The target is a predicted Fe-Mo cluster-binding protein of the NifX family, from Negativicutes.

Target sequence: MSYKVAISSTDGKVVNQHFGHTEKFLIVQVDEKKEYRFLEDRSIESPCNAGGHDEWALEKAVLAVSDCRYVLCAQIGGGAGRVLEIHGIQAITIRDFIENAMKKIIAYDAKQNKLKVKAEPVL

Starting nanobody, numbered sequentially along the chain: EVQLVESGGGLVEAGGSLRLSCVASGLINLIAIMAWFRQVPGQEREFVSHIRWRIPFTYYADSVKGRFTISRDNAKNAMYLQMNELKPDDTAVYYCAAVLRRSSSSPKFKFREFWGQGTQVTVSS

The two are predicted to dock like this:
Amino acid sequence: MSYKVAISSTDGKVVNQHFGHTEKFLIVQVDEKKEYRFLEDRSIESPCNAGGHDEWALEKAVLAVSDCRYVLCAQIGGGAGRVLEIHGIQAITIRDFIENAMKKIIAYDAKQNKLKVKAEPVL
Amino acid sequence: EVQLVESGGGLVEAGGSLRLSCVASGLINLIAIMAWFRQVPGQEREFVSHIRWRIPFTYYADSVKGRFTISRDNAKNAMYLQMNELKPDDTAVYYCAAVLRRSSSSPKFKFREFWGQGTQVTVSS
């Protein structure tokens, strides 16, 4: 099954931004072959630049990635992480080239699917 | 495509209470979050409280926490703000706001925000 990953990046090369300082998410789709492709950029108002405590901007940022399974960022605050979790989105803190980060996420997601199968009864 | 209508504002003495209402119409099935903001002339709009439409989550600005309660009635597509222990500093025009979920068919679509016209709350000392 395909899924989306949102990436906090300024240059499209490295995962390099704090979630709260992100003005643009790079959206990547992972296909059934475990290959990924760029899908779109999504612009937002940075949560922290709106006075440093704009909870409205934070909620809009989370909604901007609400169709993604993962969000990759260099850092994320506990409040934003909790809001993502409520929306069923997992924040992954990673500072790496996007190519390396995506390899790690694809492997991680495959392990999570195996754990879900083991947690349910098998016929 | 969403219309928001506030009501319930008025004049009240310090220590009193008011209940604001915001009724949503139009493309209400796309609403993700609704919020209350307030504004004093010559100042920027101040966040007061928000409520998520699809999960039980509310949030309050520190200045109103413990005095104000946000709630919703999904059958009436309405959001409420119960304001207790009102202070002169709460005097402002109160605005209802809504943010719609992003459509999955619109890859470059930005969030759409909708705002009401506001209702005046005046707290006398």

All structures and binding changes described here are computed predictions, not laboratory measurements.

Is the F57Y/F111D variant worth pursuing for binding? Not for binding; it is predicted to be about the same as the starting design, which remains the current lead. The mutations add a hydroxyl in the binder's CDR2 loop and replace an aromatic ring with an acid in CDR3. Neither design can be placed reliably on the target, so there are no contacts to compare.

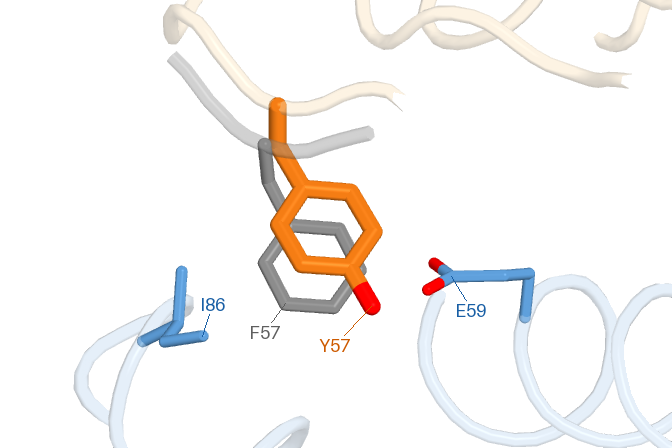
F57Y near target Glu59 and Ile86, with the old side chain gray, the new one orange and target residues blue. The close-ups each come from a single predicted structure, whose polar contacts are dashed; a bond that most other predictions lack is treated as absent in the text.

If we introduce A32D/R102Q, should we expect the binder to improve? No, expect no meaningful change. An added acid in CDR1 and a lost positive charge in CDR3 leave the binding mode just as uncertain, and the starting design stays.

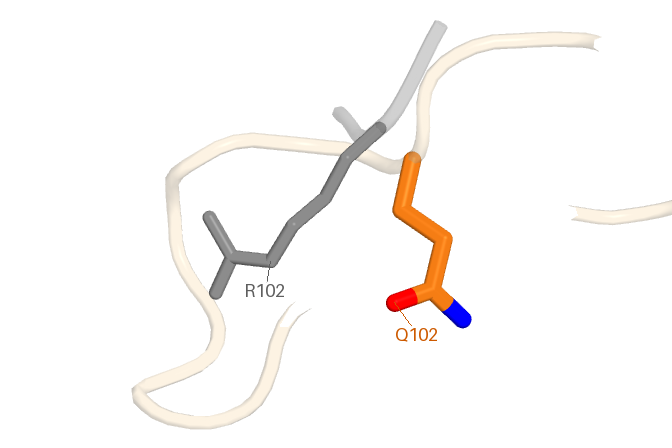
R102Q, with the old binder laid onto the new pose and no target residue close enough to draw.

What happens to binding if we go with R52L/F57Y? It is predicted to improve, and this variant becomes the current lead. A defined pose emerges, with the binder's CDR2 resting Leu52 against target His87 and Tyr57 against target Ile86. Leucine plausibly suits this largely nonpolar helical patch better than charged arginine. F57Y brings no gain in the first round, but it has a different partner there, so neither mutation can take sole credit.

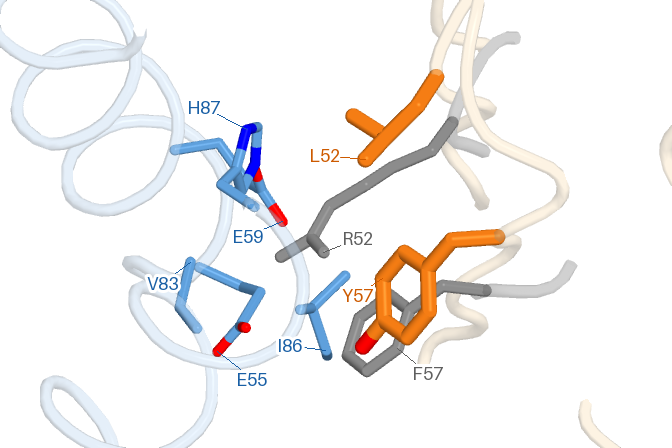
R52L/F57Y with target Glu55, Glu59, Val83, Ile86 and His87.

Could you tell me whether I33V/R101K improves this binder's predicted affinity? Yes, predicted affinity improves, and both mutations are carried forward. In CDR1, Ile33 touches target Trp56, Glu59 and Leu63, while the smaller Val33 keeps the first two. Binder His50 also loses its contact with target Glu55, and CDR3 position 101 has no lasting contact as either arginine or lysine. These contacts do not explain the gain.

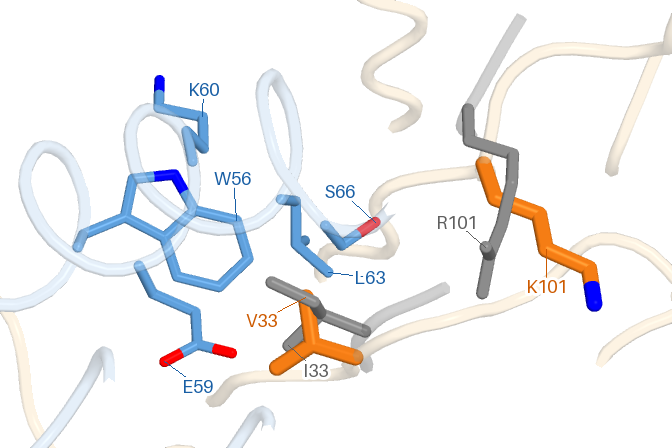
I33V/R101K with target Trp56, Glu59, Lys60, Leu63 and Ser66.

Is the L52Y/E113I variant worth pursuing? No, it is predicted to bind far worse and is set aside. In the current lead, Leu52 lies against target Glu59 and His87, while Glu113 in CDR3 forms a hydrogen bond to target Trp56 and a salt bridge with target Lys60. The variant has no reliable pose. Isoleucine can make neither polar interaction, and tyrosine may crowd the leucine's site, so either mutation could be responsible.

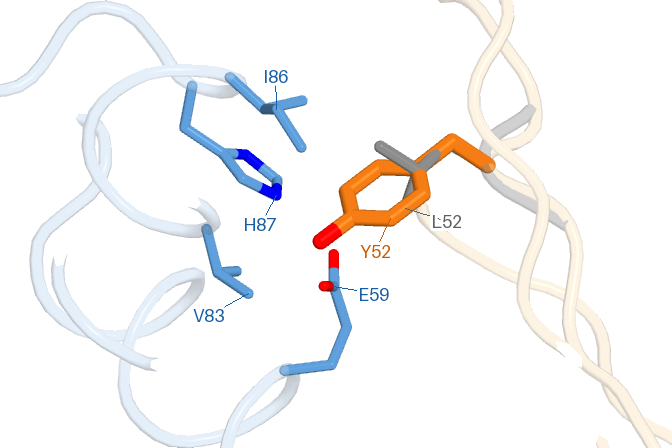
L52Y laid onto the earlier pose, with target Glu59, Val83, Ile86 and His87.

Should we expect an improvement from Y57F/Y59P? No, expect a decline, so the current lead stands. Binder Phe57 keeps the contact with target Ile86 and adds Val83, but its CDR2 neighbor Pro59 loses the tyrosine's packing on target Glu55. Binder Phe47 picks up that glutamate, while binder Val99 leaves target Leu63. Proline may cost more than a contact here, since it also restricts the backbone and removes a hydrogen bond donor.

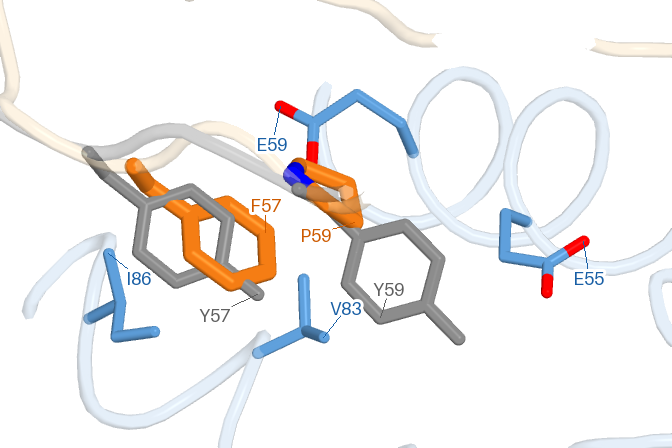
Y57F/Y59P with target Glu55, Glu59, Val83 and Ile86.

What happens to binding with V99L/S106L? Modelled binding gets weaker, and neither CDR3 mutation is kept. Binder Val99 nestles against target Trp56, Lys60 and Leu63, whereas Leu99 misses Leu63. Binder position 106 loses its faint touch on target Glu40. The pose shifts, bringing in binder Phe37, His50 and Ala97 but separating binder Leu52, Tyr59 and Arg102 from target Glu59, Glu55 and Glu40, respectively. The longer side chain at 99 may force the binder to sit differently on the helix.

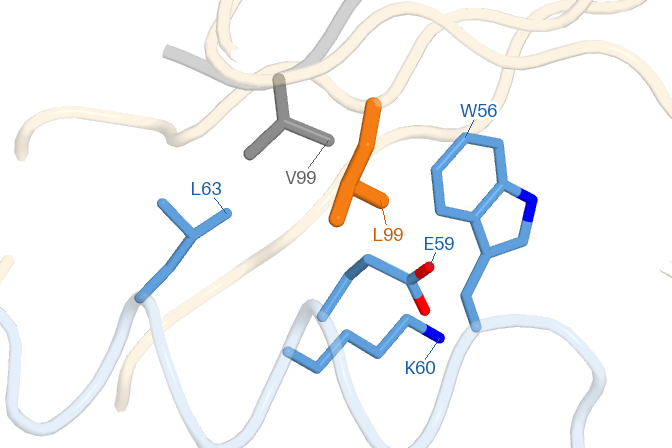
V99L with target Trp56, Glu59, Lys60 and Leu63.

Does R102G/F109A improve the computed affinity? No, computed affinity drops sharply, and the current lead is retained. In CDR3, Arg102 forms a salt bridge with target Glu40, though it also sits near the like charge of target Arg42; Gly102 makes no stable contact. Binder Phe109 covers target Arg42 and Ala64, while Ala109 reaches only Arg42. The lost ion pair, reduced packing and a floppier loop could all contribute.

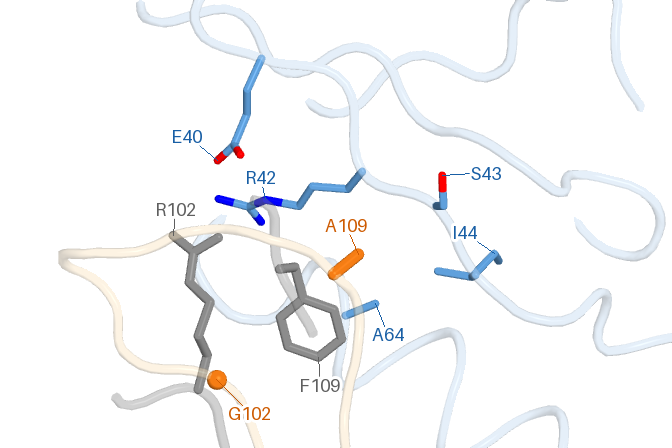
R102G/F109A with target Glu40, Arg42, Ser43, Ile44 and Ala64.

Is Y57R/Y59K worth pursuing for binding? No, it is predicted to bind far worse and is dropped. Binder Arg57 and Lys59 still touch target Ile86 and Glu55, as the tyrosines do, but Arg57 lies close to target Arg82, and binder Val33 loses target Glu59. Repulsion between the arginines, together with the loss of flat aromatic surfaces, is a reasonable explanation.

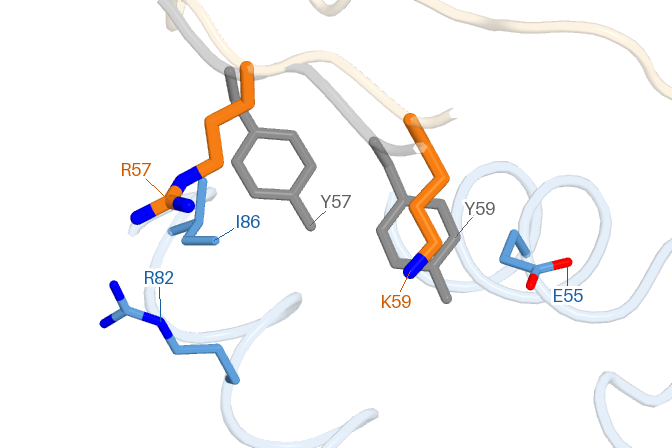
Y57R/Y59K with target Glu55, Arg82 and Ile86.

If we introduce R102K/E113R, should we expect the binder to improve? No, expect a large decline, leaving the current lead in place. The variant no longer settles into a credible pose. Lysine preserves the charge that binder Arg102 offers target Glu40, but arginine reverses the charge that binder Glu113 offers target Lys60 and cannot accept a hydrogen bond from target Trp56. The reversal is the likelier cause, although this round does not isolate it.

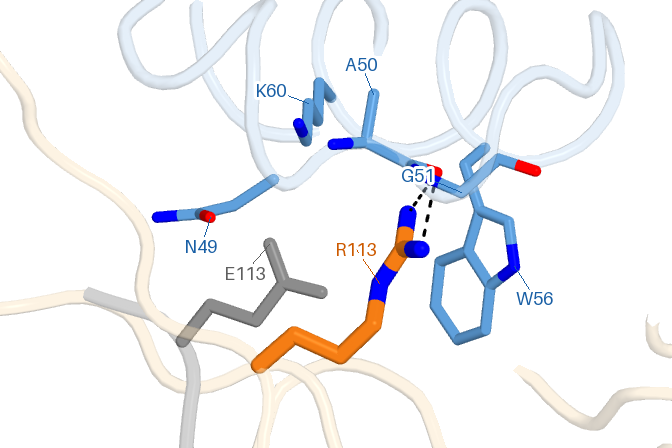
E113R with target Asn49, Ala50, Gly51, Trp56 and Lys60.

What happens to binding if we go with V33A/I55G? Nothing really; the prediction is roughly unchanged, and the pair is not adopted. Binder Ala33 keeps target Trp56 but gives up Glu59, and Gly55 in CDR2 loses the isoleucine's glancing contact with target Ile86 and His87. Binder Glu113 gains packing against target Lys60. The trimmed contacts appear to be minor or compensated.

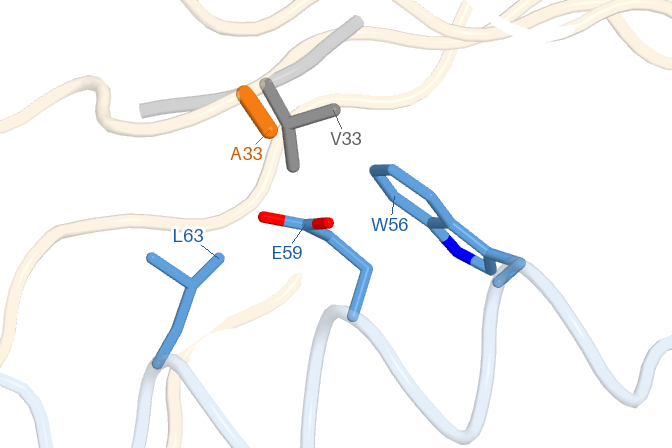
V33A with target Trp56, Glu59 and Leu63.

Could you tell me whether I55Y/E113W improves the predicted affinity? No, predicted affinity falls steeply, and both mutations are discarded. In the current lead, Ile55 only grazes target Ile86 and His87, while Glu113 engages target Trp56 and Lys60; the variant cannot be placed with confidence. Added bulk at either site may hurt, but this is the third replacement of Glu113 to coincide with a lost pose, which suggests that the acid matters.

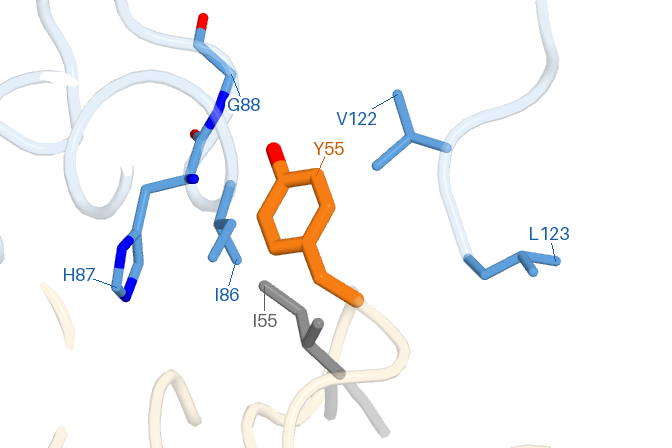
I55Y with target Ile86, His87, Gly88, Val122 and Leu123.

Is the A32G/R102A variant worth pursuing? Yes, it is predicted to bind better and becomes the current lead. Binder Gly32 only brushes target Leu63, where Ala32 packs against it. At binder position 102, alanine gives up both the salt bridge to target Glu40 and the like-charge encounter with target Arg42. Instead it makes a backbone-to-backbone hydrogen bond with target Leu63, a backbone hydrogen bond to Ser66, and contacts with Ala64 and Asp67. Binder His50 regains target Glu55, and binder Phe109 adds a backbone hydrogen bond to target Glu40.

The smaller side chains may together let CDR3 approach the end of the helix. Shrinking position 102 is not sufficient, however: the R102G/F109A variant gains no such contacts, perhaps because glycine is too flexible or the phenylalanine is needed.

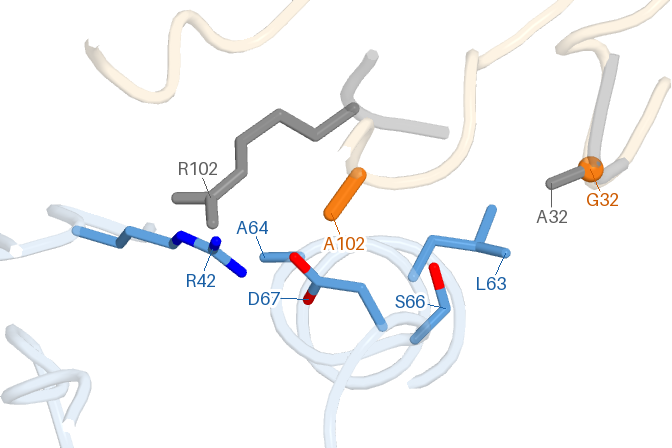
A32G/R102A, with the old binder laid onto the new pose, beside target Arg42, Leu63, Ala64, Ser66 and Asp67.

Should we expect V33W/A35E to improve the binder? No, expect a severe decline, so the current lead holds. Its CDR1 residues Val33 and Ala35 both lie against target Trp56, with Val33 also meeting target Leu63, whereas the variant has no dependable pose. A bulky ring and a potentially buried charge probably spoil the nonpolar hollow that receives the target's tryptophan.

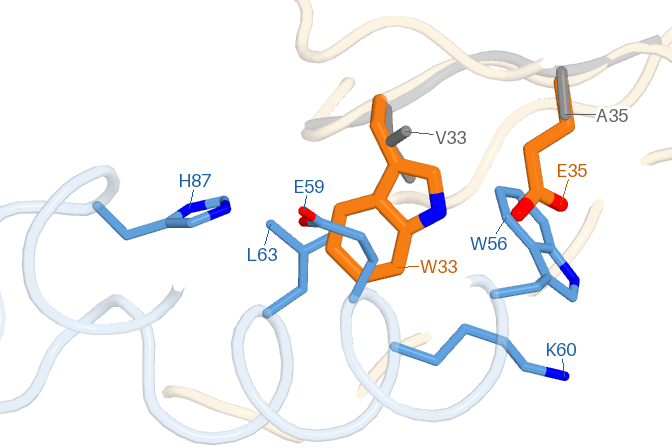
V33W/A35E laid onto the earlier pose, with target Trp56, Glu59, Lys60, Leu63 and His87.

What happens to binding with G32L/Y59K? It is predicted to weaken, and the pair is left behind. Binder Leu32 packs more fully on target Leu63 than glycine does, Lys59 keeps the contact with target Glu55, and Phe111 gains target Ala64. However, binder Ala102 loses its backbone bond to target Leu63 and its packing on Ala64, and binder His50 leaves target Glu55. Leucine may wedge CDR3 away from the helix, though Lys59, present in an earlier decline too, may share the blame.

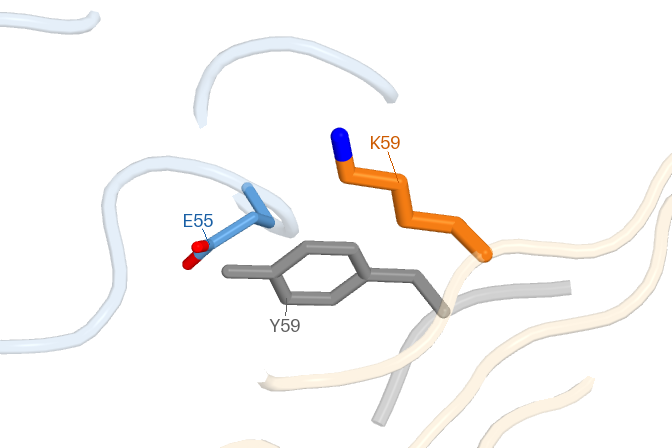
Y59K with target Glu55.

Does P107M/F111Y improve the modelled affinity? No, modelled affinity is about steady, so the current lead is kept. Within CDR3, Met107 just reaches target Glu40 where proline has no persistent contact, and Tyr111 loses the phenylalanine's packing on target Lys60. Either both effects are small or they offset each other.

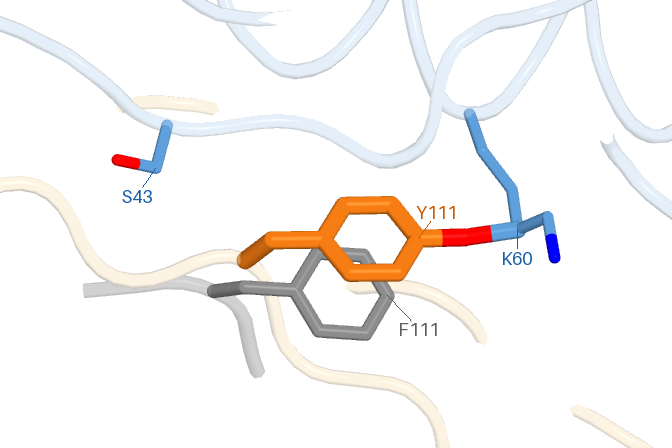
F111Y with target Ser43 and Lys60.

The best design overall carries A32G/I33V/R52L/F57Y/R101K/R102A. It is predicted to bind far better than the start, with moderate confidence in the modelled interface.

Final sequence: EVQLVESGGGLVEAGGSLRLSCVASGLINLIGVMAWFRQVPGQEREFVSHILWRIPYTYYADSVKGRFTISRDNAKNAMYLQMNELKPDDTAVYYCAAVLKASSSSPKFKFREFWGQGTQVTVSS

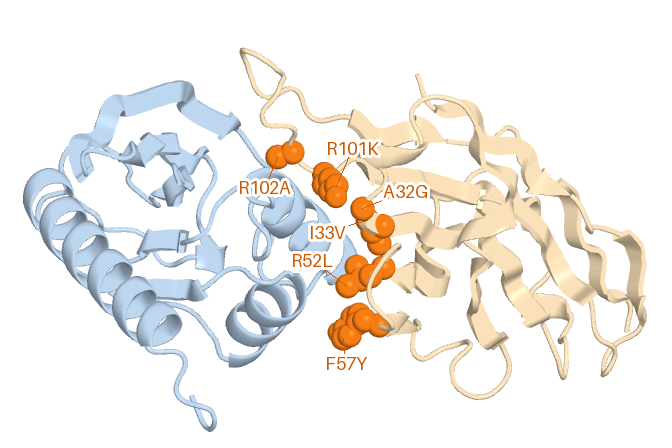
The final complex, with the target pale blue, the binder pale orange and side chains that differ from the start as orange spheres.

The predictions favor a binder that surrounds target Trp56 with mostly nonpolar surface: compact Val33, Ala35 and Val99, joined by framework Phe37 and Phe47 and by His50. They also favor an acid at binder position 113, where glutamate bonds to both target Trp56 and Lys60. In CDR2, uncharged aliphatic or aromatic side chains fit best, with Leu52, Tyr57 and the apparently dispensable Ile55 covering target Ile86 and His87, and Tyr59 meeting target Glu55. Near target Leu63, the preferred binder combination is small Gly32 and Ala102, which appears to allow backbone hydrogen bonds, with Phe109 lying across target Arg42 and Ala64.

The predictions disfavor variants that replace binder Glu113, put bulk or charge at 33 and 35, enlarge 32 or 99, place positive charges at 57 and 59 or proline at 59, or strip both 102 and 109 down to glycine and alanine. Because the mutations come in pairs, each single-position preference remains an inference.